# Shaping a nanobody against a phage connector protein

The starting design is a nanobody that sits on strands and loops of a phage gp6-like head-tail connector protein from Alcaligenaceae, using its framework and all three binding loops (CDRs). Every structure and binding effect here is computed, and none has been tested experimentally.

Target sequence: MISVVSYLAQEPLTVGEVKRYSRIDEDAEDGLIEQQIIPAARALAETRTGSIIRRGRFAEKITLGSALSVGAVTLVETVVVDGESVAFEAIEKGRRTVVLGQASAPKEAVVTFLAGVDISHYPGVRDWLLLTCGWMYRNRELMLTGSSAVNEMPRLYVDSLLVPLSLPPAF

Starting nanobody: QVQLVESGGGLVQPGGRLRLSCAASGFTSKINGMQWYRQSPGTERELVAAINLRRGITDYGDSVKGRFTISRDNAKTTVYLEMNSLKPEDTATYYCSALALGDEYWGRGTQVTVSS

Backbone model:
């Protein structure tokens, strides 16, 4: 399971950007947009791509020799086995990062790493986030009531905007 | 062991530029990443920039993104921090760190002061 140690960045969008894109003229919902809609859209993009978008430091327990569960890893910082830092090698295989230990048998390790993107280099993903925030805003009553009737955007078109960060399916 | 020496700090006016260097020596072939941190009195150290030395991939704190650039030399034993458009809030002791063989190594720091 992956956990956030700390964020290095704010959310990838601001309230102003969302409001301009979706032509929202009022301020009454700024708190909802900032504190709920933007983080939810970002988390959904991360879930659908398998990659981290909001830049930060993360920790994940893995079996050494395996890939980290997320894409957009920038630097593996430490690997801890049984409470002790150990030597490791991190290698890129496609869009995934594989962490190798030195032991002859696979060991469980806590891996601490940096991940995330500069969203300005991913205009399609930024557009996806803006579209999704607008949709969540227009459907905010359904989201706030927990309704399962929340309509999705057309999946094939929306998913094409996320391709630059999307991990390939695991077999 | 890895030893790190920072240089290039100093006093500069707002809007100015500085270039920090961090030279690594010792067991440098095993360094997988290098980072710049900074600390002002009364605050925690914050990550300013990081570089994956194998891949050249970089990362930055929000407060410096677009103004600061981390880079490396061809030998991957020295990293640089180009600091542009400096602001008084960039005043801090800047520390270099290296990540090698599961350990983190630190330099002694170099002072950057941005004041009119």
């Amino acid at each position: 399971m992956i956990s956030v140690v700390s964020y290095l960045a704010q959310e990838p969008l601001t309230v102003g950007e969302v409001k301009r894109y979706s032509r929202i003229d009022e301020d009454a919902e700024d708190g909802l947009i900032e504190q709920q809609i933007i983080p939810a859209a970002r988390a959904l993009a991360e879930t659908r791509t398998g990659s981290i978008i909001r830049r930060g430091r993360f920790a994940e327990k893995i079996t050494l020799g395996s890939a980290l569960s997320v894409g957009a890893v920038t630097l593996v910082e430490t690997v801890v086995v049984d409470g002790e830092s150990v030597a490791f090698e991190a290698i890129e295989k496609g869009r995934r990062t594989v962490v190798l230990g030195q032991a002859s048998a696979p060991k469980e390790a806590v891996v601490t790493f940096l991940a995330g993107v500069d969203i300005s280099h991913y205009p399609g993903v930024r557009d996806w986030l803006l579209l999704t925030c607008g949709w969540m805003y227009r459907n905010r009553e359904l989201m706030l009531t927990g309704s399962s009737a929340v309509n999705e955007m057309p999946r094939l078109y929306v998913d094409s905007l996320l391709v630059p960060l999307s991990l390939p399916p695991a077999f | 062991q890895v030893q790190l020496v920072e240089s290039g700090g100093g006093l500069v006016q707002p809007g100015g530029r500085l270039r920090l260097s961090c030279a690594a020596s010792g067991f440098t072939s095993k360094i997988n990443g290098m980072q710049w941190y900074r600390q002002s009195p009364g605050t925690e150290r914050e990550l300013v920039a990081a570089i994956n030395l194998r891949r050249g991939i970089t990362d930055y704190g929000d407060s410096v993104k677009g103004r600061f650039t981390i880079s490396r030399d061809n030998a991957k034993t020295t990293v640089y921090l180009e600091m542009n458009s400096l602001k008084p809030e960039d005043t801090a002791t800047y520390y270099c760190s290296a990540l090698a063989l599961g350990d983190e190594y630190w330099g002694r720091g170099t002072q950057v002061t941005v004041s009119s």

Numbering runs sequentially along each chain, without an antibody scheme. Binder Gln35, Asn52 and Leu99 gather around target Leu75, while binder Leu47 rests against target Leu8 and Leu114. Both chains have an Arg55: the binder's pairs with target Glu92, and the target's with binder Asp59 and Asp62. Each round modifies the parent sequence, meaning the best design so far.

## Round 1

Is the p.Gly102Tyr variant expected to bind the target worse?

Result: Yes, the prediction is far worse. Gly102 in CDR3 grazes target residues Ser85 to Phe88. The variant cannot be placed reliably, so crowding by the ring is only a possible explanation.

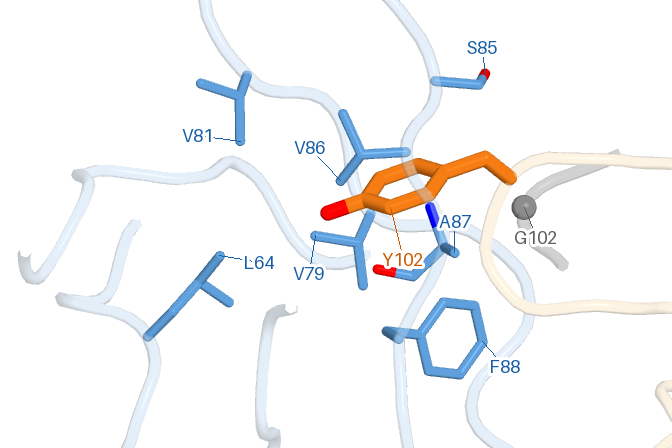
The p.Gly102Tyr replacement on the parent's pose, with the old residue gray, the new one orange and target residues, including Ser85 to Phe88, blue. In every panel, a dashed line is a polar contact in that particular model; the text follows the consensus of the predictions, so the two can differ.

## Round 2

Relative to the parent sequence, is p.Asn32Asp/p.Ile51Leu predicted to bind more tightly or loosely?

Result: Far more loosely, as modeled. Both original residues brush target Leu75, and Asn32 also skims target Val76 and Phe88. No dependable pose emerges, and neither replacement can be blamed individually.

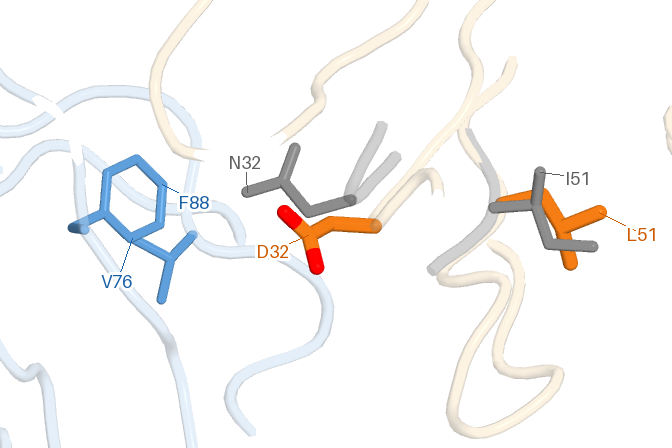
The p.Asn32Asp/p.Ile51Leu replacements with target Val76 and Phe88.

## Round 3

Is predicted binding lost with p.Ile57Pro?

Result: No, the model shows a gain, and this becomes the parent sequence. Ile57 in CDR2 lies against target Thr74, which proline hardly reaches. The contacts do not explain the improvement, though proline might stiffen the loop.

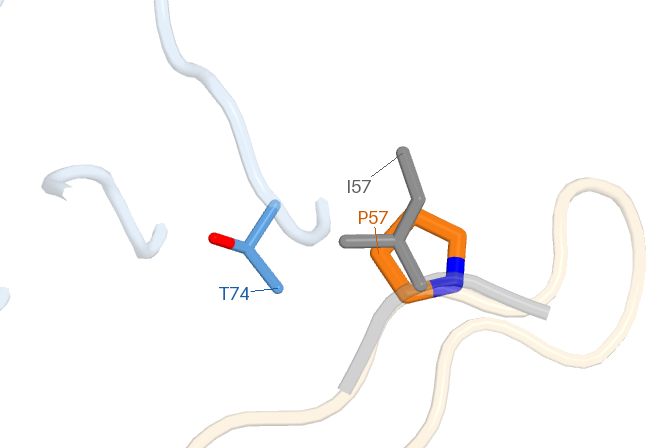
The p.Ile57Pro replacement beside target Thr74.

## Round 4

Is p.Ala50Ser/p.Asn52Met deleterious to modeled binding?

Result: Yes, severely. In CDR2, Ala50 skims target Leu75 and Leu114, while Asn52 leans on Leu75 and hydrogen-bonds to the target's Thr74 backbone. Methionine cannot supply that bond, a plausible cause, but two residues change and the new pose is uncertain.

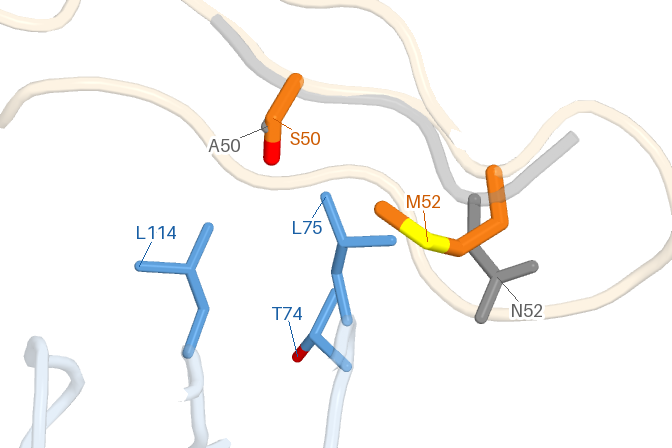
The p.Ala50Ser/p.Asn52Met replacements on the parent's pose, with target Thr74, Leu75 and Leu114.

## Round 5

Is the p.Asp59Tyr/p.Leu101Met variant predicted to bind worse?

Result: Yes, much worse. The pair removes the salt bridge from CDR2's Asp59 to target Arg55 and alters CDR3's Leu101, which lightly touches target Val86 and Ala87. Without a trustworthy pose, the cause stays open.

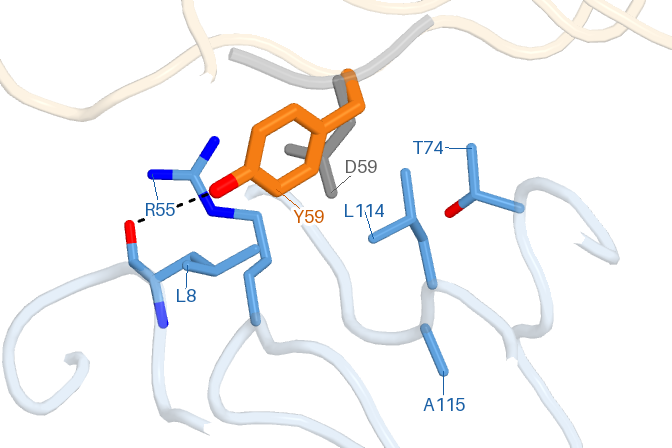
The p.Asp59Tyr replacement among target Leu8, Arg55, Thr74 and Leu114.

## Round 6

Does p.Asp59Asn/p.Leu101Trp give a tighter or looser predicted binder than the parent sequence?

Result: A far looser one in the model. Asparagine keeps aspartate's shape but lacks the charge that pairs with target Arg55, and tryptophan adds bulk near target Val86 and Ala87. Either could explain why the variant finds no reliable placement.

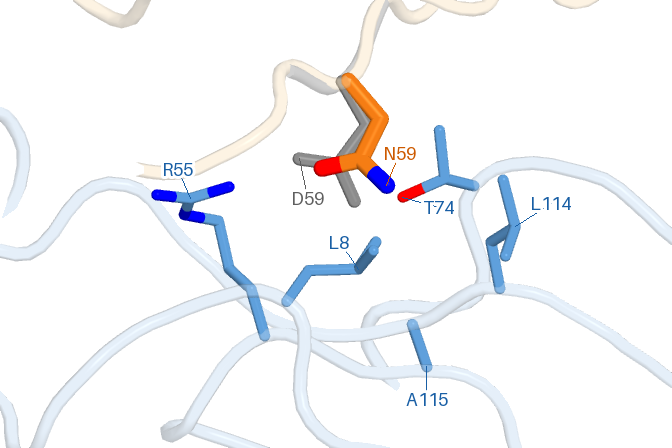
The p.Asp59Asn replacement on the parent's pose, near target Arg55, Thr74 and Leu114.

## Round 7

Is computed binding lost with p.Pro57Ile/p.Asp59Trp?

Result: No, it is gained, and both replacements carry forward. The restored Ile57, like the proline, only grazes target Thr74. Trp59 trades the salt bridge for packing against target Leu8, Arg55, Thr74 and Leu114. Binder Arg54 gains a hydrogen bond to the target's Ala90 backbone, while binder Leu47 and Asp62 lose contacts with target Leu8, and binder Lys65 stops packing against target Arg55.

This sequence differs from the start only by Trp59, so tryptophan itself outperforms aspartate, probably by covering a partly hydrophobic patch.

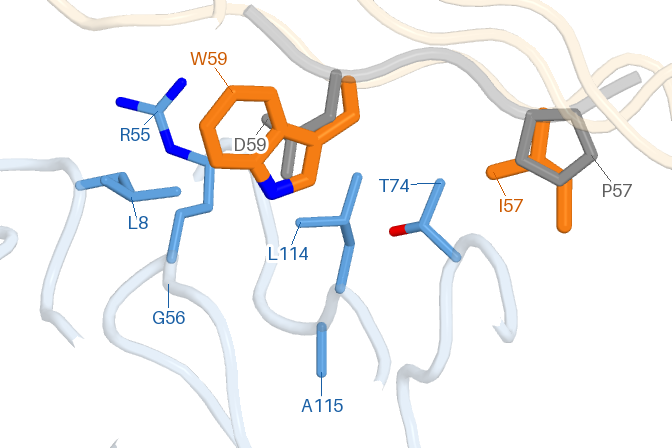
The p.Pro57Ile/p.Asp59Trp replacements with target Leu8, Arg55, Thr74 and Leu114.

## Round 8

Is p.Arg55His/p.Leu101Arg deleterious to predicted binding?

Result: Yes, strongly. Binder Arg55 in CDR2 packs against target Glu92 and forms a salt bridge that the shorter, mostly neutral histidine is unlikely to keep. Arg101 also brings charge toward nonpolar target Val86 and Ala87. No credible pose is available to distinguish these explanations.

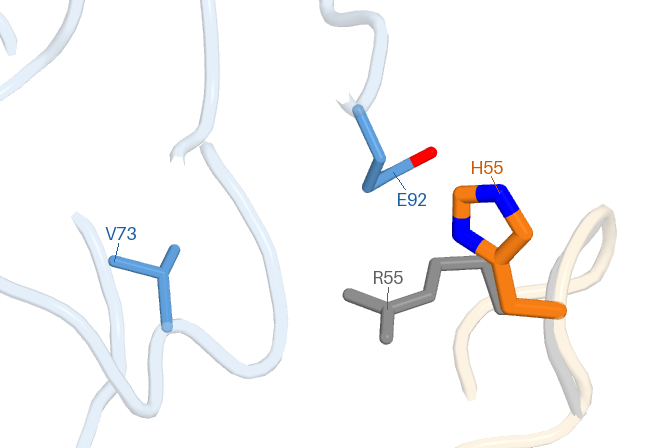
The p.Arg55His replacement on the parent's pose, with target Val73 and Glu92.

## Round 9

Should we expect the p.Asn32Arg/p.Trp59Asp variant to bind worse?

Result: Yes, it is predicted to be worse. Where Asn32 in CDR1 makes only glancing contact, arginine lies against target Phe88 and hydrogen-bonds to the target's Val76 backbone. Asp59 recovers its salt bridge, and the framework contacts lost in round 7 return, while binder Arg54 loses its bond. These gains apparently fail to repay the loss of tryptophan's packing.

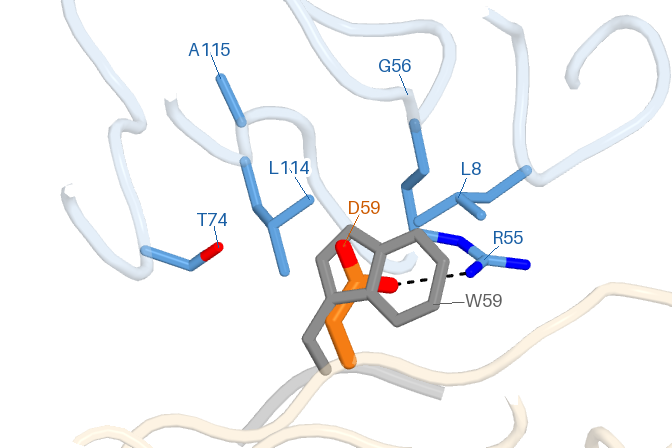
The p.Trp59Asp replacement among target Leu8, Arg55, Thr74 and Leu114.

## Round 10

Is p.Arg54His modeled as a tighter or looser binder than the parent sequence?

Result: Neither; predicted affinity is about equal, and Arg54 stays. This CDR2 arginine bonds to the target's Ala90 backbone and rests on target Ile91, whereas histidine makes no lasting contact. Those interactions seem to contribute little.

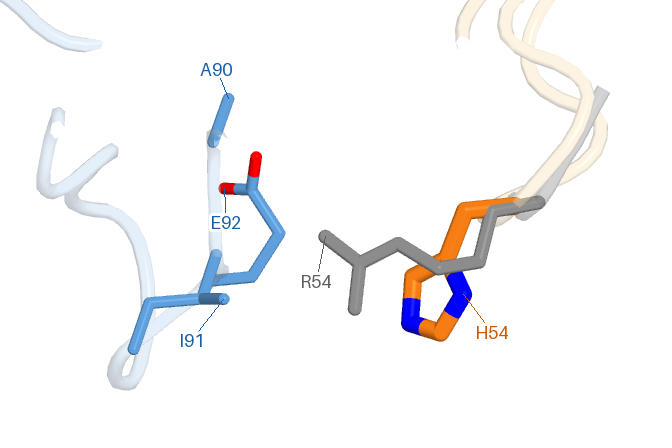
The p.Arg54His replacement near target Ala90, Ile91 and Glu92.

## Round 11

Is modeled binding lost with p.Ile51Leu/p.Gly102Leu?

Result: Yes, it declines sharply. Binder Ile51 only brushes target Leu75, Gly102 skims target Ser85 to Phe88, and the variant has no dependable pose. Another setback on enlarging Gly102 suggests limited room, but p.Ile51Leu also appears in round 2 and may share the blame.

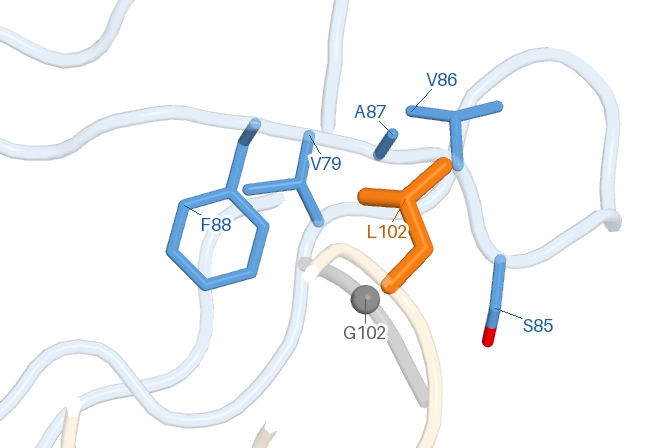
The p.Gly102Leu replacement on the parent's pose, with target Val79 and Ser85 to Phe88.

## Round 12

Is p.Gln35Leu deleterious to computed binding?

Result: Yes, it is. Gln35 in CDR1 lies against target Leu75 and hydrogen-bonds to target Glu77. Leucine merely grazes target Glu77 and Leu114, and binder Trp59 loses its packing against that leucine. The acidic Glu77 appears to prefer a polar partner here.

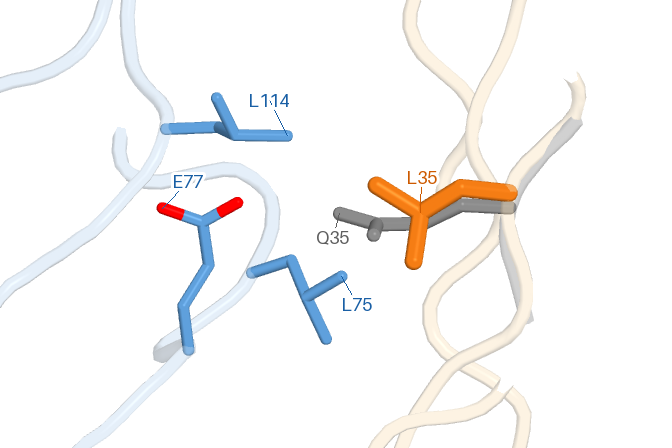
The p.Gln35Leu replacement with target Leu75, Glu77 and Leu114.

## Round 13

Is the p.Trp59Leu/p.Leu101Asn variant expected to bind worse?

Result: No, it is predicted to bind better and becomes the parent sequence. Leu59 keeps the packing against target Arg55, Thr74 and Leu114, giving up Leu8 for Ala115. Binder Leu47 and Asp62 regain their contacts with target Leu8, and binder Lys65 again packs against target Arg55, now without the like charges sitting close. Binder Arg54 loses its backbone bond.

Asn101, like its predecessor, scarcely reaches target Ala87. The smaller Leu59 may cover the patch while letting the framework settle, although neither replacement is tested alone.

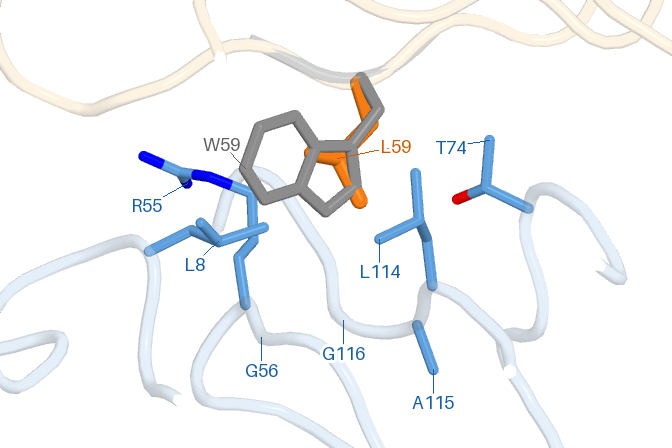
The p.Trp59Leu replacement among target Arg55, Thr74, Leu114 and Ala115.

## Round 14

Compared with the parent sequence, is p.Arg54Phe/p.Thr58Leu predicted to be tighter or looser?

Result: Much looser, as computed. In CDR2, Arg54's faint contact with target Ala90 to Glu92 gives way to no consistent contact, and position 58 brushes target Thr74 before and after. These small differences do not explain so large a drop.

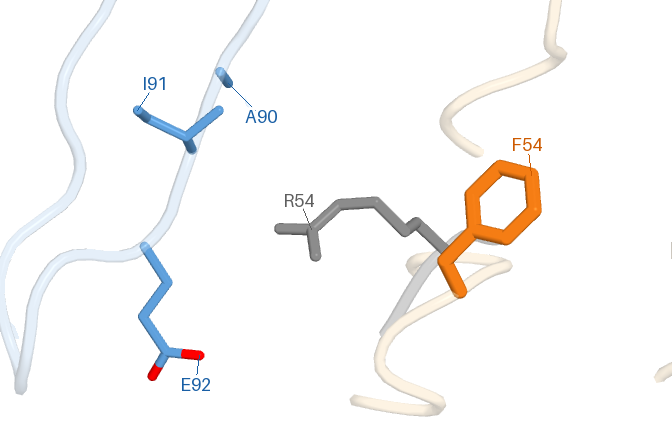
The p.Arg54Phe replacement near target Ala90, Ile91 and Glu92.

## Round 15

Is predicted binding lost with p.Arg55Ser/p.Leu59Tyr?

Result: Yes, it falls steeply. Serine gives up binder Arg55's salt bridge to target Glu92 and its hydrogen bond to the target's Val73 backbone, although binder Asn52 picks up a bond to Glu92.

Tyr59 packs against target Leu8 and Arg55 and bonds to the Leu8 backbone, but leaves Thr74, Leu114 and Ala115. The framework contacts regained in round 13 disappear. Both replacements may contribute.

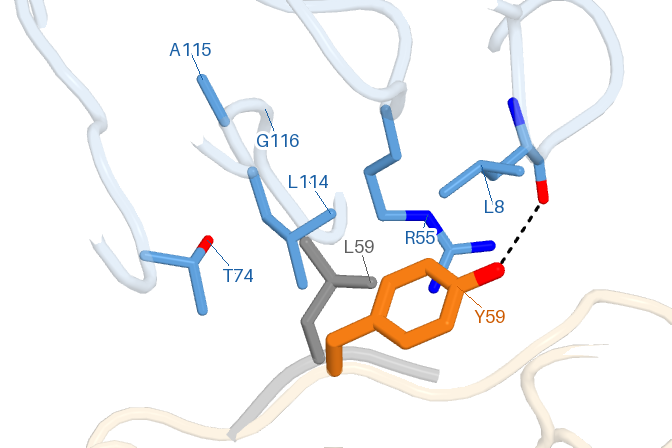
The p.Leu59Tyr replacement with target Leu8, Arg55, Thr74 and Leu114.

## Round 16

Is p.Asn52Asp deleterious to modeled binding?

Result: Yes, deleterious. Asn52's bond to the target's Thr74 backbone and its packing against target Leu75 dwindle to light touches, plausibly because aspartate cannot donate a hydrogen bond. Binder Arg54 and Arg55 gain bonds to the target backbone without making up the loss, and binder Lys65's charge moves close to that of target Arg55.

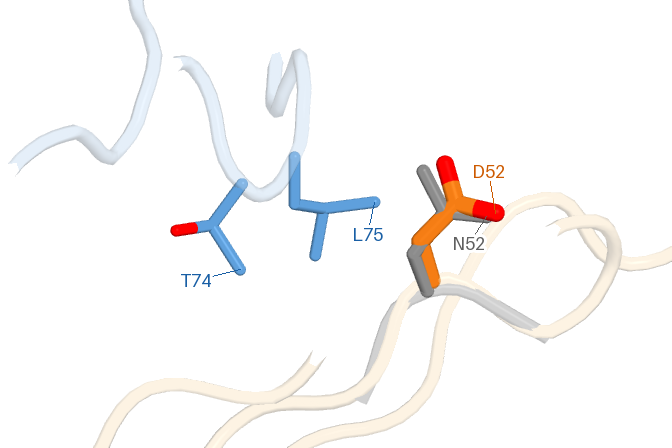
The p.Asn52Asp replacement beside target Thr74 and Leu75.

## What this target wants

The best design comes from round 13. It carries p.Asp59Leu/p.Leu101Asn relative to the start, has a confidently modeled interface and is predicted to bind far better.

Final nanobody: QVQLVESGGGLVQPGGRLRLSCAASGFTSKINGMQWYRQSPGTERELVAAINLRRGITLYGDSVKGRFTISRDNAKTTVYLEMNSLKPEDTATYYCSALANGDEYWGRGTQVTVSS

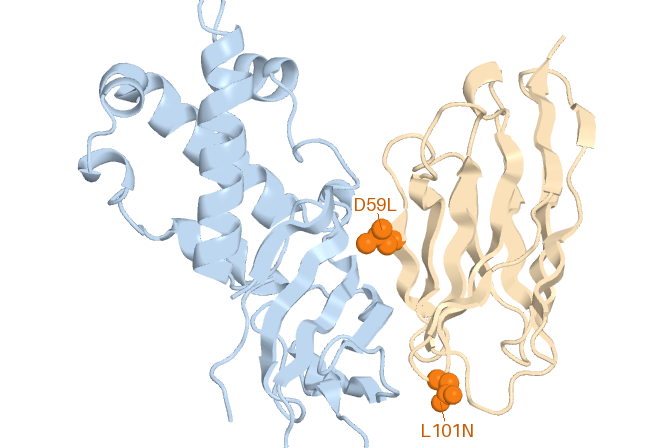
The final complex, with the target pale blue, the binder pale orange and the p.Asp59Leu/p.Leu101Asn side chains as orange spheres.

The predictions favor a hydrophobic side chain at binder position 59, against target Arg55, Thr74 and Leu114. Tryptophan helps, and leucine fits while preserving the framework contacts of binder Leu47, Asp62 and Lys65. Tyrosine there appears only in unfavorable pairs.

They also favor neutral amides at binder Gln35 and Asn52, for target Glu77 and the Thr74 backbone, and probably a long, positive side chain at binder position 55 for target Glu92. Binder Tyr37, Tyr60 and Leu99 add contacts but are never varied.

The predictions argue against making binder position 35 nonpolar or position 52 acidic, and against bulk at Gly102. Light contact does not make a position safe to change, as that glycine shows.